# Tuning a nanobody against a YggL family protein

The target is a YggL family protein from Cupriavidus.

Target sequence: MKGAKRYNCRQRKKLRVGEFQEMGFEFSAELASDALALDRDDLIDSFLDEAVEANALLMGGGINDGVLAGFIISGALRGSVTPEQRQAVEQWLQASSIYENVQVRPLRDAWHGWS

Starting nanobody, numbered sequentially along its chain: QVQLQESGGGLVQPGGSLRLSCAASGLVGIISYVGWFRQAPGKEREFVAMIQIFFPGTDYADSVKGRFTISRDNGKNTVYLQMDSLKPEDTAVYYCAASVWFSGNPRDPDDYDSWGQGTQVTVSS

All structures and binding outcomes here are computed predictions, not measurements.

## 1. What does Leu27Trp do in the binder's CDR1?

The mutation is predicted to impair binding. Leu27 rests against the target's Ile73 and Trp111, whereas the mutant cannot be placed reliably on the target. The larger ring may not fit, and the starting design remains the running best.

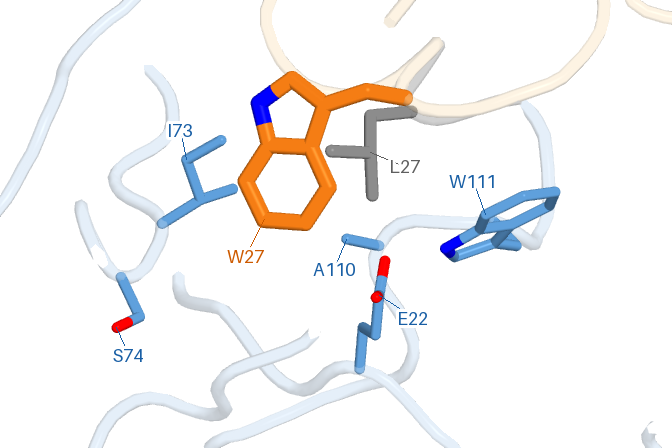
Leu27Trp is overlaid near target Ile73 and Trp111, with the old side chain gray, the new one orange and target residues blue. Dashes in these pictures mark polar contacts in a single prediction; only those that persist from model to model count as bonds in the text.

## 2. How does Phe54Trp fare in CDR2?

Predicted binding hardly changes, so Phe54 stays. Both rings touch the target's Gly70 and Phe71, but tryptophan trades contact with Gly60 and Gly61 for Glu26. The gain and loss may roughly cancel.

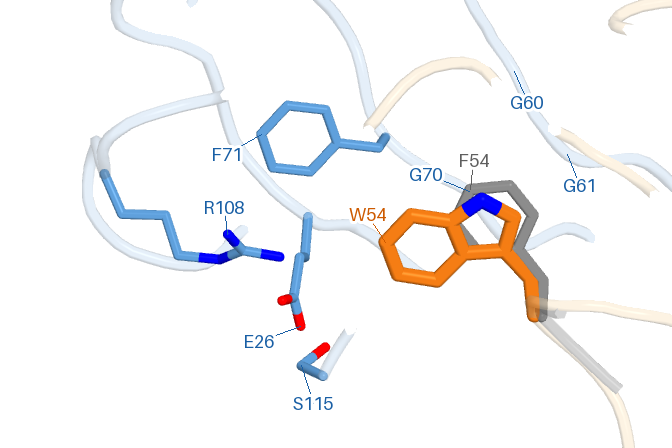
Phe54Trp is shown with target Glu26, Gly60, Gly61, Gly70 and Phe71.

## 3. What follows from Ile53Met, next door?

The modelled interaction gets stronger, making this mutant the running best. Both side chains lie against the target's Trp114, so the contacts alone do not explain the gain. Flexible, unbranched methionine may settle around the indole ring more easily.

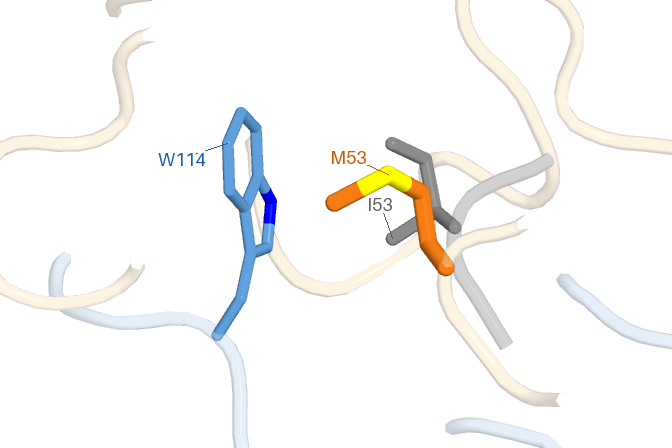
Ile53Met appears beside target Trp114.

## 4. What is the effect of Ser103Leu in CDR3?

It is predicted to be harmless but no help, and Ser103 is kept. Serine only grazes the target's Arg40 and Ile44, while leucine leans on Tyr7 and Ile44. This added nonpolar contact brings no evident benefit.

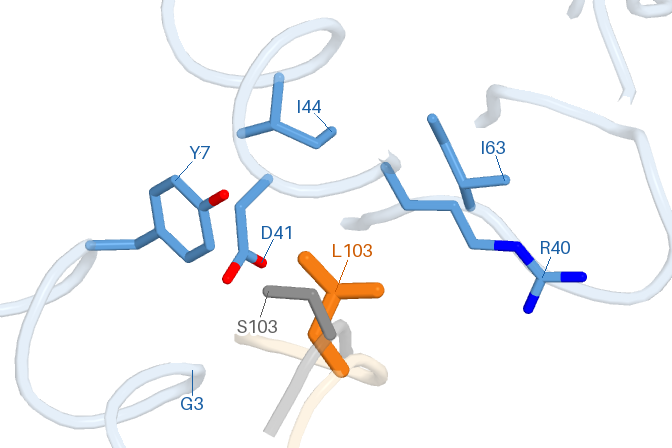
Ser103Leu is drawn with target Tyr7, Arg40 and Ile44.

## 5. What happens with Ile30Leu/Val100Phe/Trp101Leu?

Together these mutations are predicted to improve binding, and all three are carried forward. In CDR1, Ile30 touches only the target's Ile73, whereas Leu30 also reaches Met59, Gly60 and Phe71, a nonpolar patch well suited to leucine.

In CDR3, position 100 keeps its backbone hydrogen bond to target Gly61, and Leu101 merely brushes target Leu48 and Met59, where tryptophan made fuller contact. Binder Ser32 gains packing against target Gly61, while binder Gly29 loses a backbone bond to target Ala110. Leu30 is a plausible contributor, but no mutation can be credited separately.

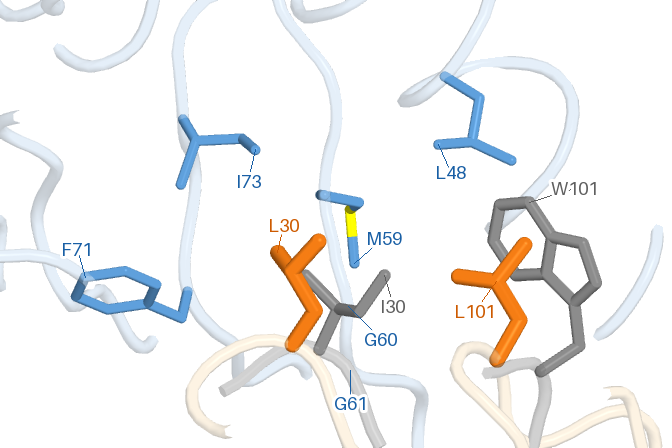
Ile30Leu and Trp101Leu are shown with target Leu48, Met59, Phe71 and Ile73.

## 6. How does Leu30Val/Phe55Thr/Pro56Glu compare?

The modelled interaction gets weaker, so the mutant is dropped. The binder shifts, and the shorter Val30 touches target Leu15 and Ile73, leaving the rest of leucine's patch. Phe55's broad contact with target Gly62, Ile63, Asn64, Val67 and Ala69 gives way to a threonine hydrogen bond with Asn64. Pro56 had skimmed that same asparagine, and Glu56 finds no lasting partner. Lost nonpolar packing probably outweighs the contacts gained elsewhere.

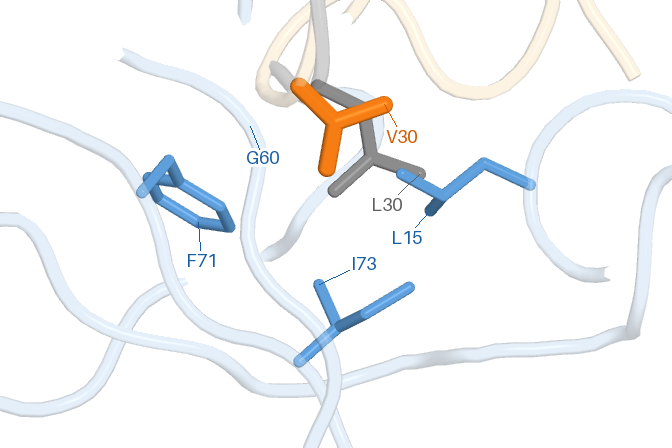
Leu30Val is overlaid near target Leu15, Gly60, Phe71 and Ile73.

## 7. What does Phe102Tyr do in CDR3?

This mutation is predicted to be helpful and joins the running best. Tyr102 keeps phenylalanine's backbone hydrogen bond with target Gly61, adds another with Ile63 and lies against Asn64. The new bond joins two backbones, so the hydroxyl probably acts indirectly, perhaps favoring a ring position that aligns the loop with the target strand.

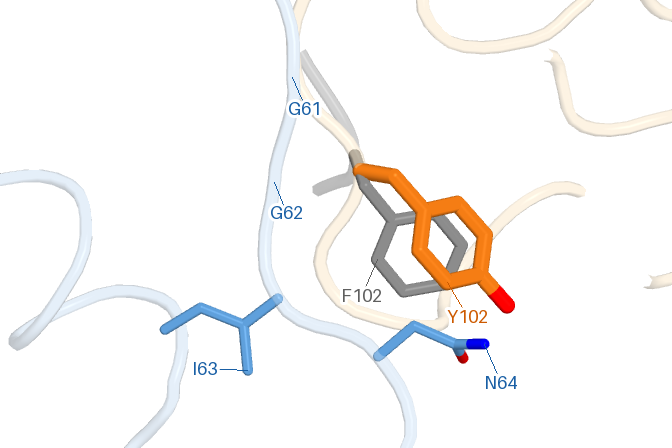
Phe102Tyr appears alongside target Gly61, Gly62, Ile63 and Asn64.

## 8. What comes of Leu30Pro/Ile31Thr/Phe100Tyr?

Predicted binding is far weaker, and the running best stands. Beforehand, Leu30 covers its nonpolar patch, Ile31 lightly touches target Trp114 and Phe100 bonds to the backbone of target Gly61. The mutant has no dependable placement to compare. Proline might distort CDR1, but its effect cannot be separated from the others.

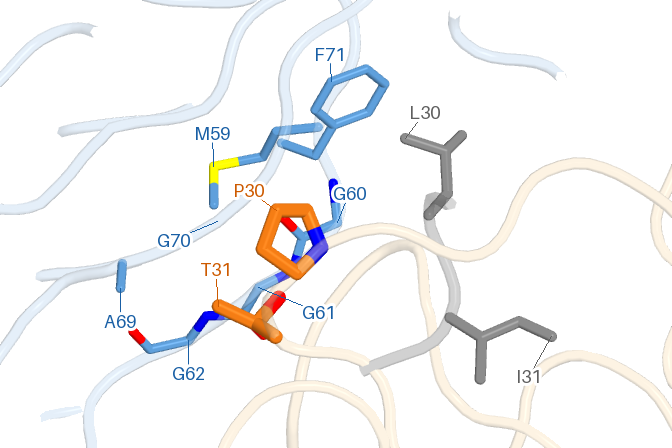
Leu30Pro and Ile31Thr are overlaid near target Met59, Gly60, Gly61 and Phe71.

## 9. How does Ser103Arg fare?

It is predicted to be harmful and is not kept. In the running best, Ser103 now hydrogen bonds to the target helix at Arg40 and Asp41. Arginine instead contacts target Ile44 and forms a salt bridge with Asp45. Binder Gly104 takes over bonding to serine's partners, but Tyr102 loses its backbone bond to target Ile63. The salt bridge apparently fails to repay the disturbed strand pairing.

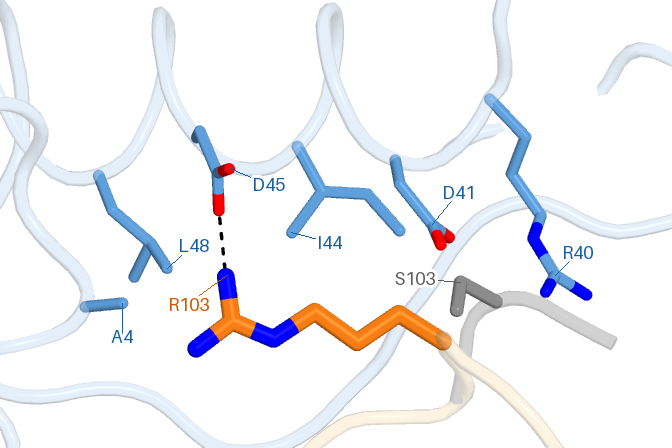
Ser103Arg is overlaid near target Arg40, Asp41, Ile44 and Asp45.

## 10. What is the effect of Ser32Asn in CDR1?

The modelled interaction gets much weaker, so serine stays. Asn32 still touches target Gly61 but lacks serine's hydrogen bond to its backbone. Binder Phe100 also loses its bond to that glycine, while binder Leu30 and Leu101 lose contact with target Gly60 and Met59, respectively. The site seems so tight that a slightly longer side chain unsettles both CDR1 and CDR3.

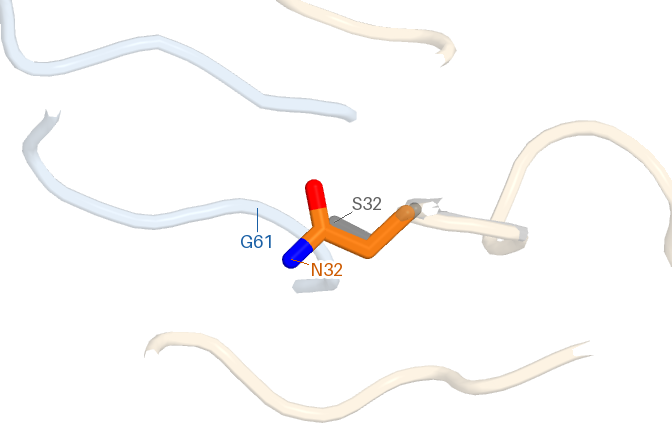
Ser32Asn is overlaid beside target Gly61.

## 11. What happens with Tyr102Leu?

Leucine is predicted to impair binding, and Tyr102 is retained. The backbone bond to target Gly61 survives, but the Ile63 bond and Asn64 contact disappear. Binder Ser103 also lets go of target Arg40 and Asp41, suggesting that tyrosine helps position this stretch of CDR3.

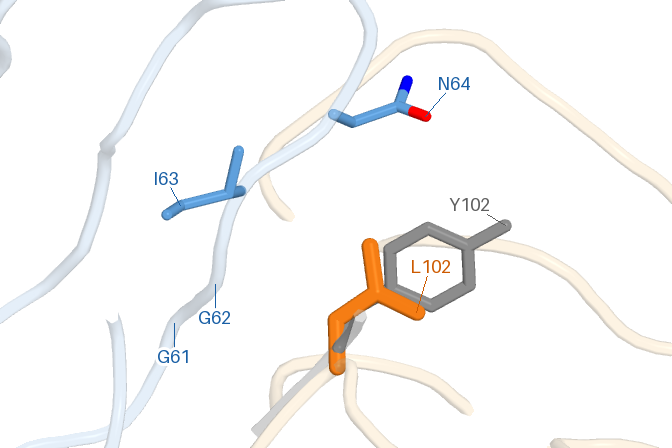
Tyr102Leu is drawn with target Gly61, Ile63 and Asn64.

## 12. What does Gly29Glu do in CDR1?

The modelled interaction gets stronger, and this mutant becomes the running best. Glycine scarcely reaches target Phe71 and Ala110. Glutamate rests against both and against Gly113, and hydrogen bonds to the target backbone at His112 and Gly113. Binder Val28 also gains packing with target Trp114. A carboxylate readily accepts bonds from backbone NH groups, which probably suits this target loop.

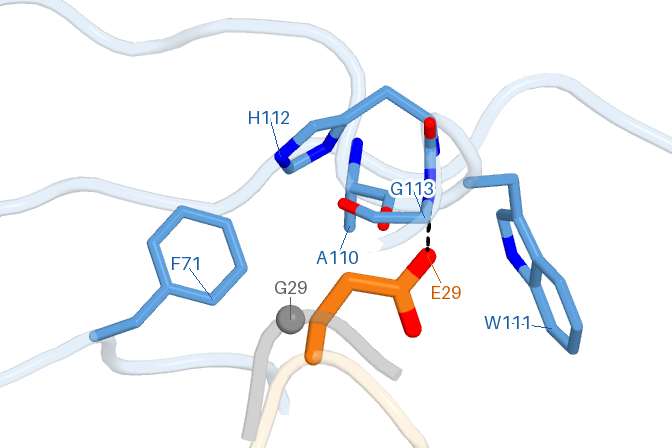
Gly29Glu is shown with target Phe71, Ala110, His112 and Gly113.

## 13. How does Glu29Asp compare?

The shorter acid is predicted to be harmful, so Glu29 remains. Aspartate still touches target Phe71 and Gly113, and gains a salt bridge with Arg108 and a bond to the Trp111 backbone. However, it gives up the Ala110 contact and the bonds to His112 and Gly113. With charge unchanged, reach is the likely difference.

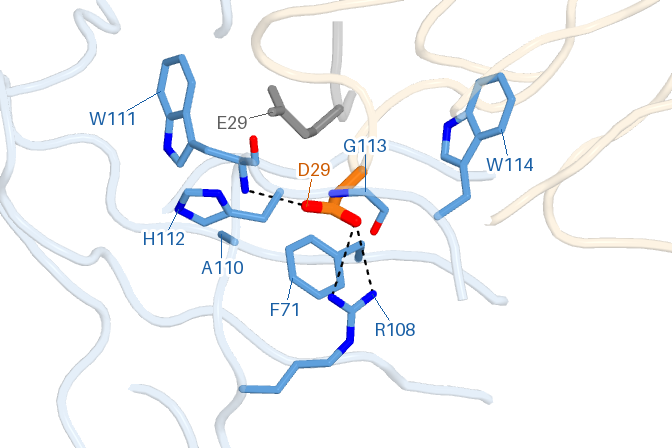
Glu29Asp appears among target Arg108, Trp111, His112 and Gly113.

## 14. What follows from Glu29His/Phe55Asn/Pro56Leu?

Predicted binding falls sharply, and none of these mutations is kept. His29 preserves the bonds to target His112 and Gly113 and adds one to Arg108, but leaves Ala110. Asn55 replaces phenylalanine's broad packing with a hydrogen bond to target Asp65, and Leu56 makes no stable contact. Binder Ser32 loses its bond to target Gly61, and binder Leu30 and Phe54 lose some packing. As in mutant 6, a small polar residue at 55 accompanies a loss, though neither mutant isolates it.

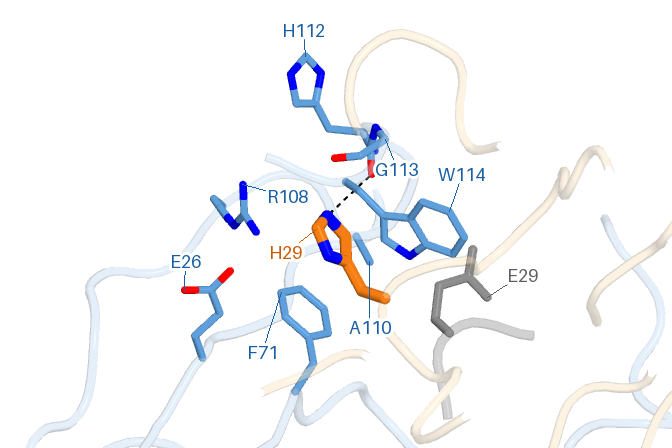
Glu29His is drawn with target Phe71, Arg108, His112 and Gly113.

## 15. What comes of Ser32Arg/Met53Ile/Tyr102Phe?

The combination is predicted to impair binding severely and is discarded. In the running best, Ser32 bonds to target Gly61, Met53 meets target Trp114 and Tyr102 pairs with the target strand. The mutant yields no trustworthy arrangement. It reverses two earlier gains and puts arginine where even asparagine fared badly, so all three mutations may contribute.

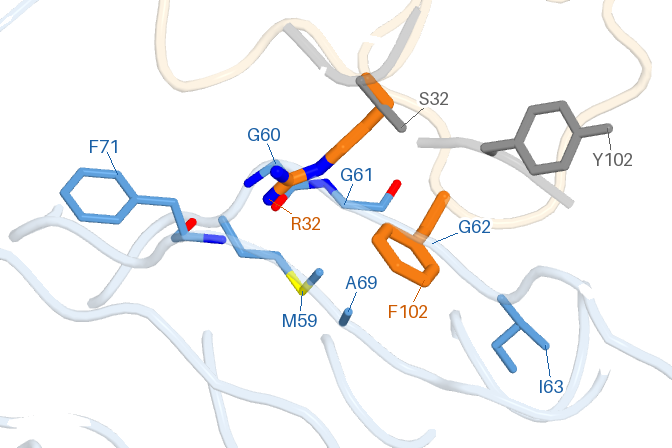
Ser32Arg and Tyr102Phe are overlaid near target Gly60, Gly61, Gly62 and Ile63.

## 16. How does Leu101Ser fare in CDR3?

The modelled interaction gets far weaker, so leucine stays. Leu101 now sits against target Ile44 and Met59, whereas serine only skims Tyr7 and Gly61. Binder Ser32 loses its hold on target Gly61, and binder Leu30 leaves target Met59. Although Tyr102 gains contact with target Ile44 and Leu48, this apparently cannot replace a nonpolar side chain at 101.

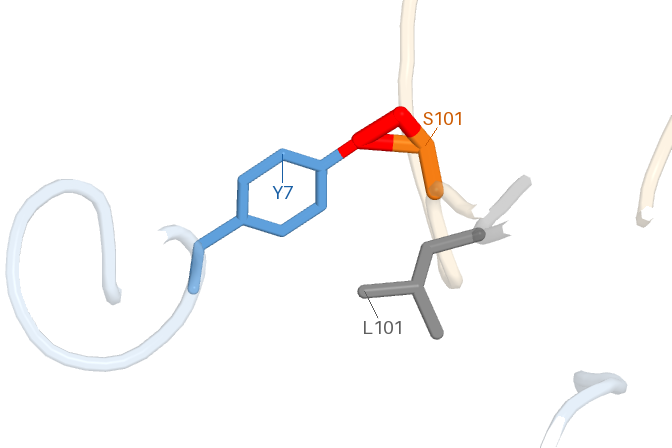
Leu101Ser is overlaid near target Tyr7.

## The overall best and what the target wants

The best design is mutant 12, which carries Gly29Glu/Ile30Leu/Ile53Met/Val100Phe/Trp101Leu/Phe102Tyr. It is predicted to bind far better than the start, with a confidently modelled interface.

Final sequence: QVQLQESGGGLVQPGGSLRLSCAASGLVELISYVGWFRQAPGKEREFVAMIQMFFPGTDYADSVKGRFTISRDNGKNTVYLQMDSLKPEDTAVYYCAASFLYSGNPRDPDDYDSWGQGTQVTVSS

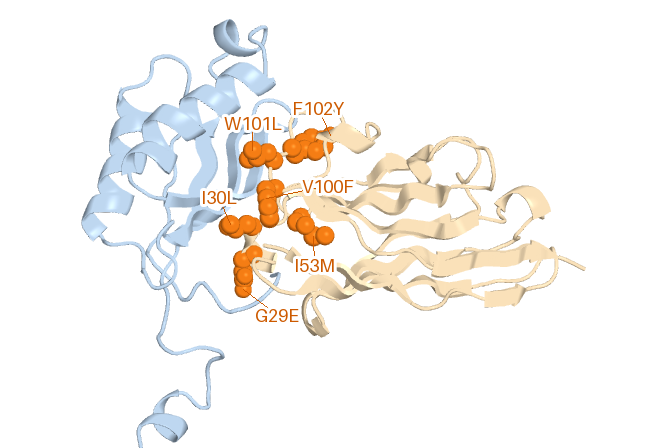
The final complex shows the target in pale blue and the binder in pale orange, with mutated side chains as orange spheres.

The predictions favor a close fit along the target's glycine-rich strand, where the lack of side chains leaves the backbone accessible. On the binder, that means a small serine at 32, backbone pairing at 100 and 102, and tyrosine at 102 over phenylalanine or leucine. Nonpolar Leu30, Phe54, Phe55 and Leu101 cover the surrounding surface, while Ser103 bonds to the nearby helix.

At the target's C-terminal loop, the models favor binder glutamate at 29 to reach the backbone, and methionine at 53 against target Trp114. Binder Val28 and framework residues Ala24, Asn74, Asn77 and Val79 also surround that ring.

The predictions argue against tryptophan at 27, larger residues at 32, serine at 101 and, less certainly, proline at 30 or small polar residues at 55. They also disfavor aspartate at 29 and arginine at 103, where new salt bridges come at the cost of existing hydrogen bonds to the target's backbone.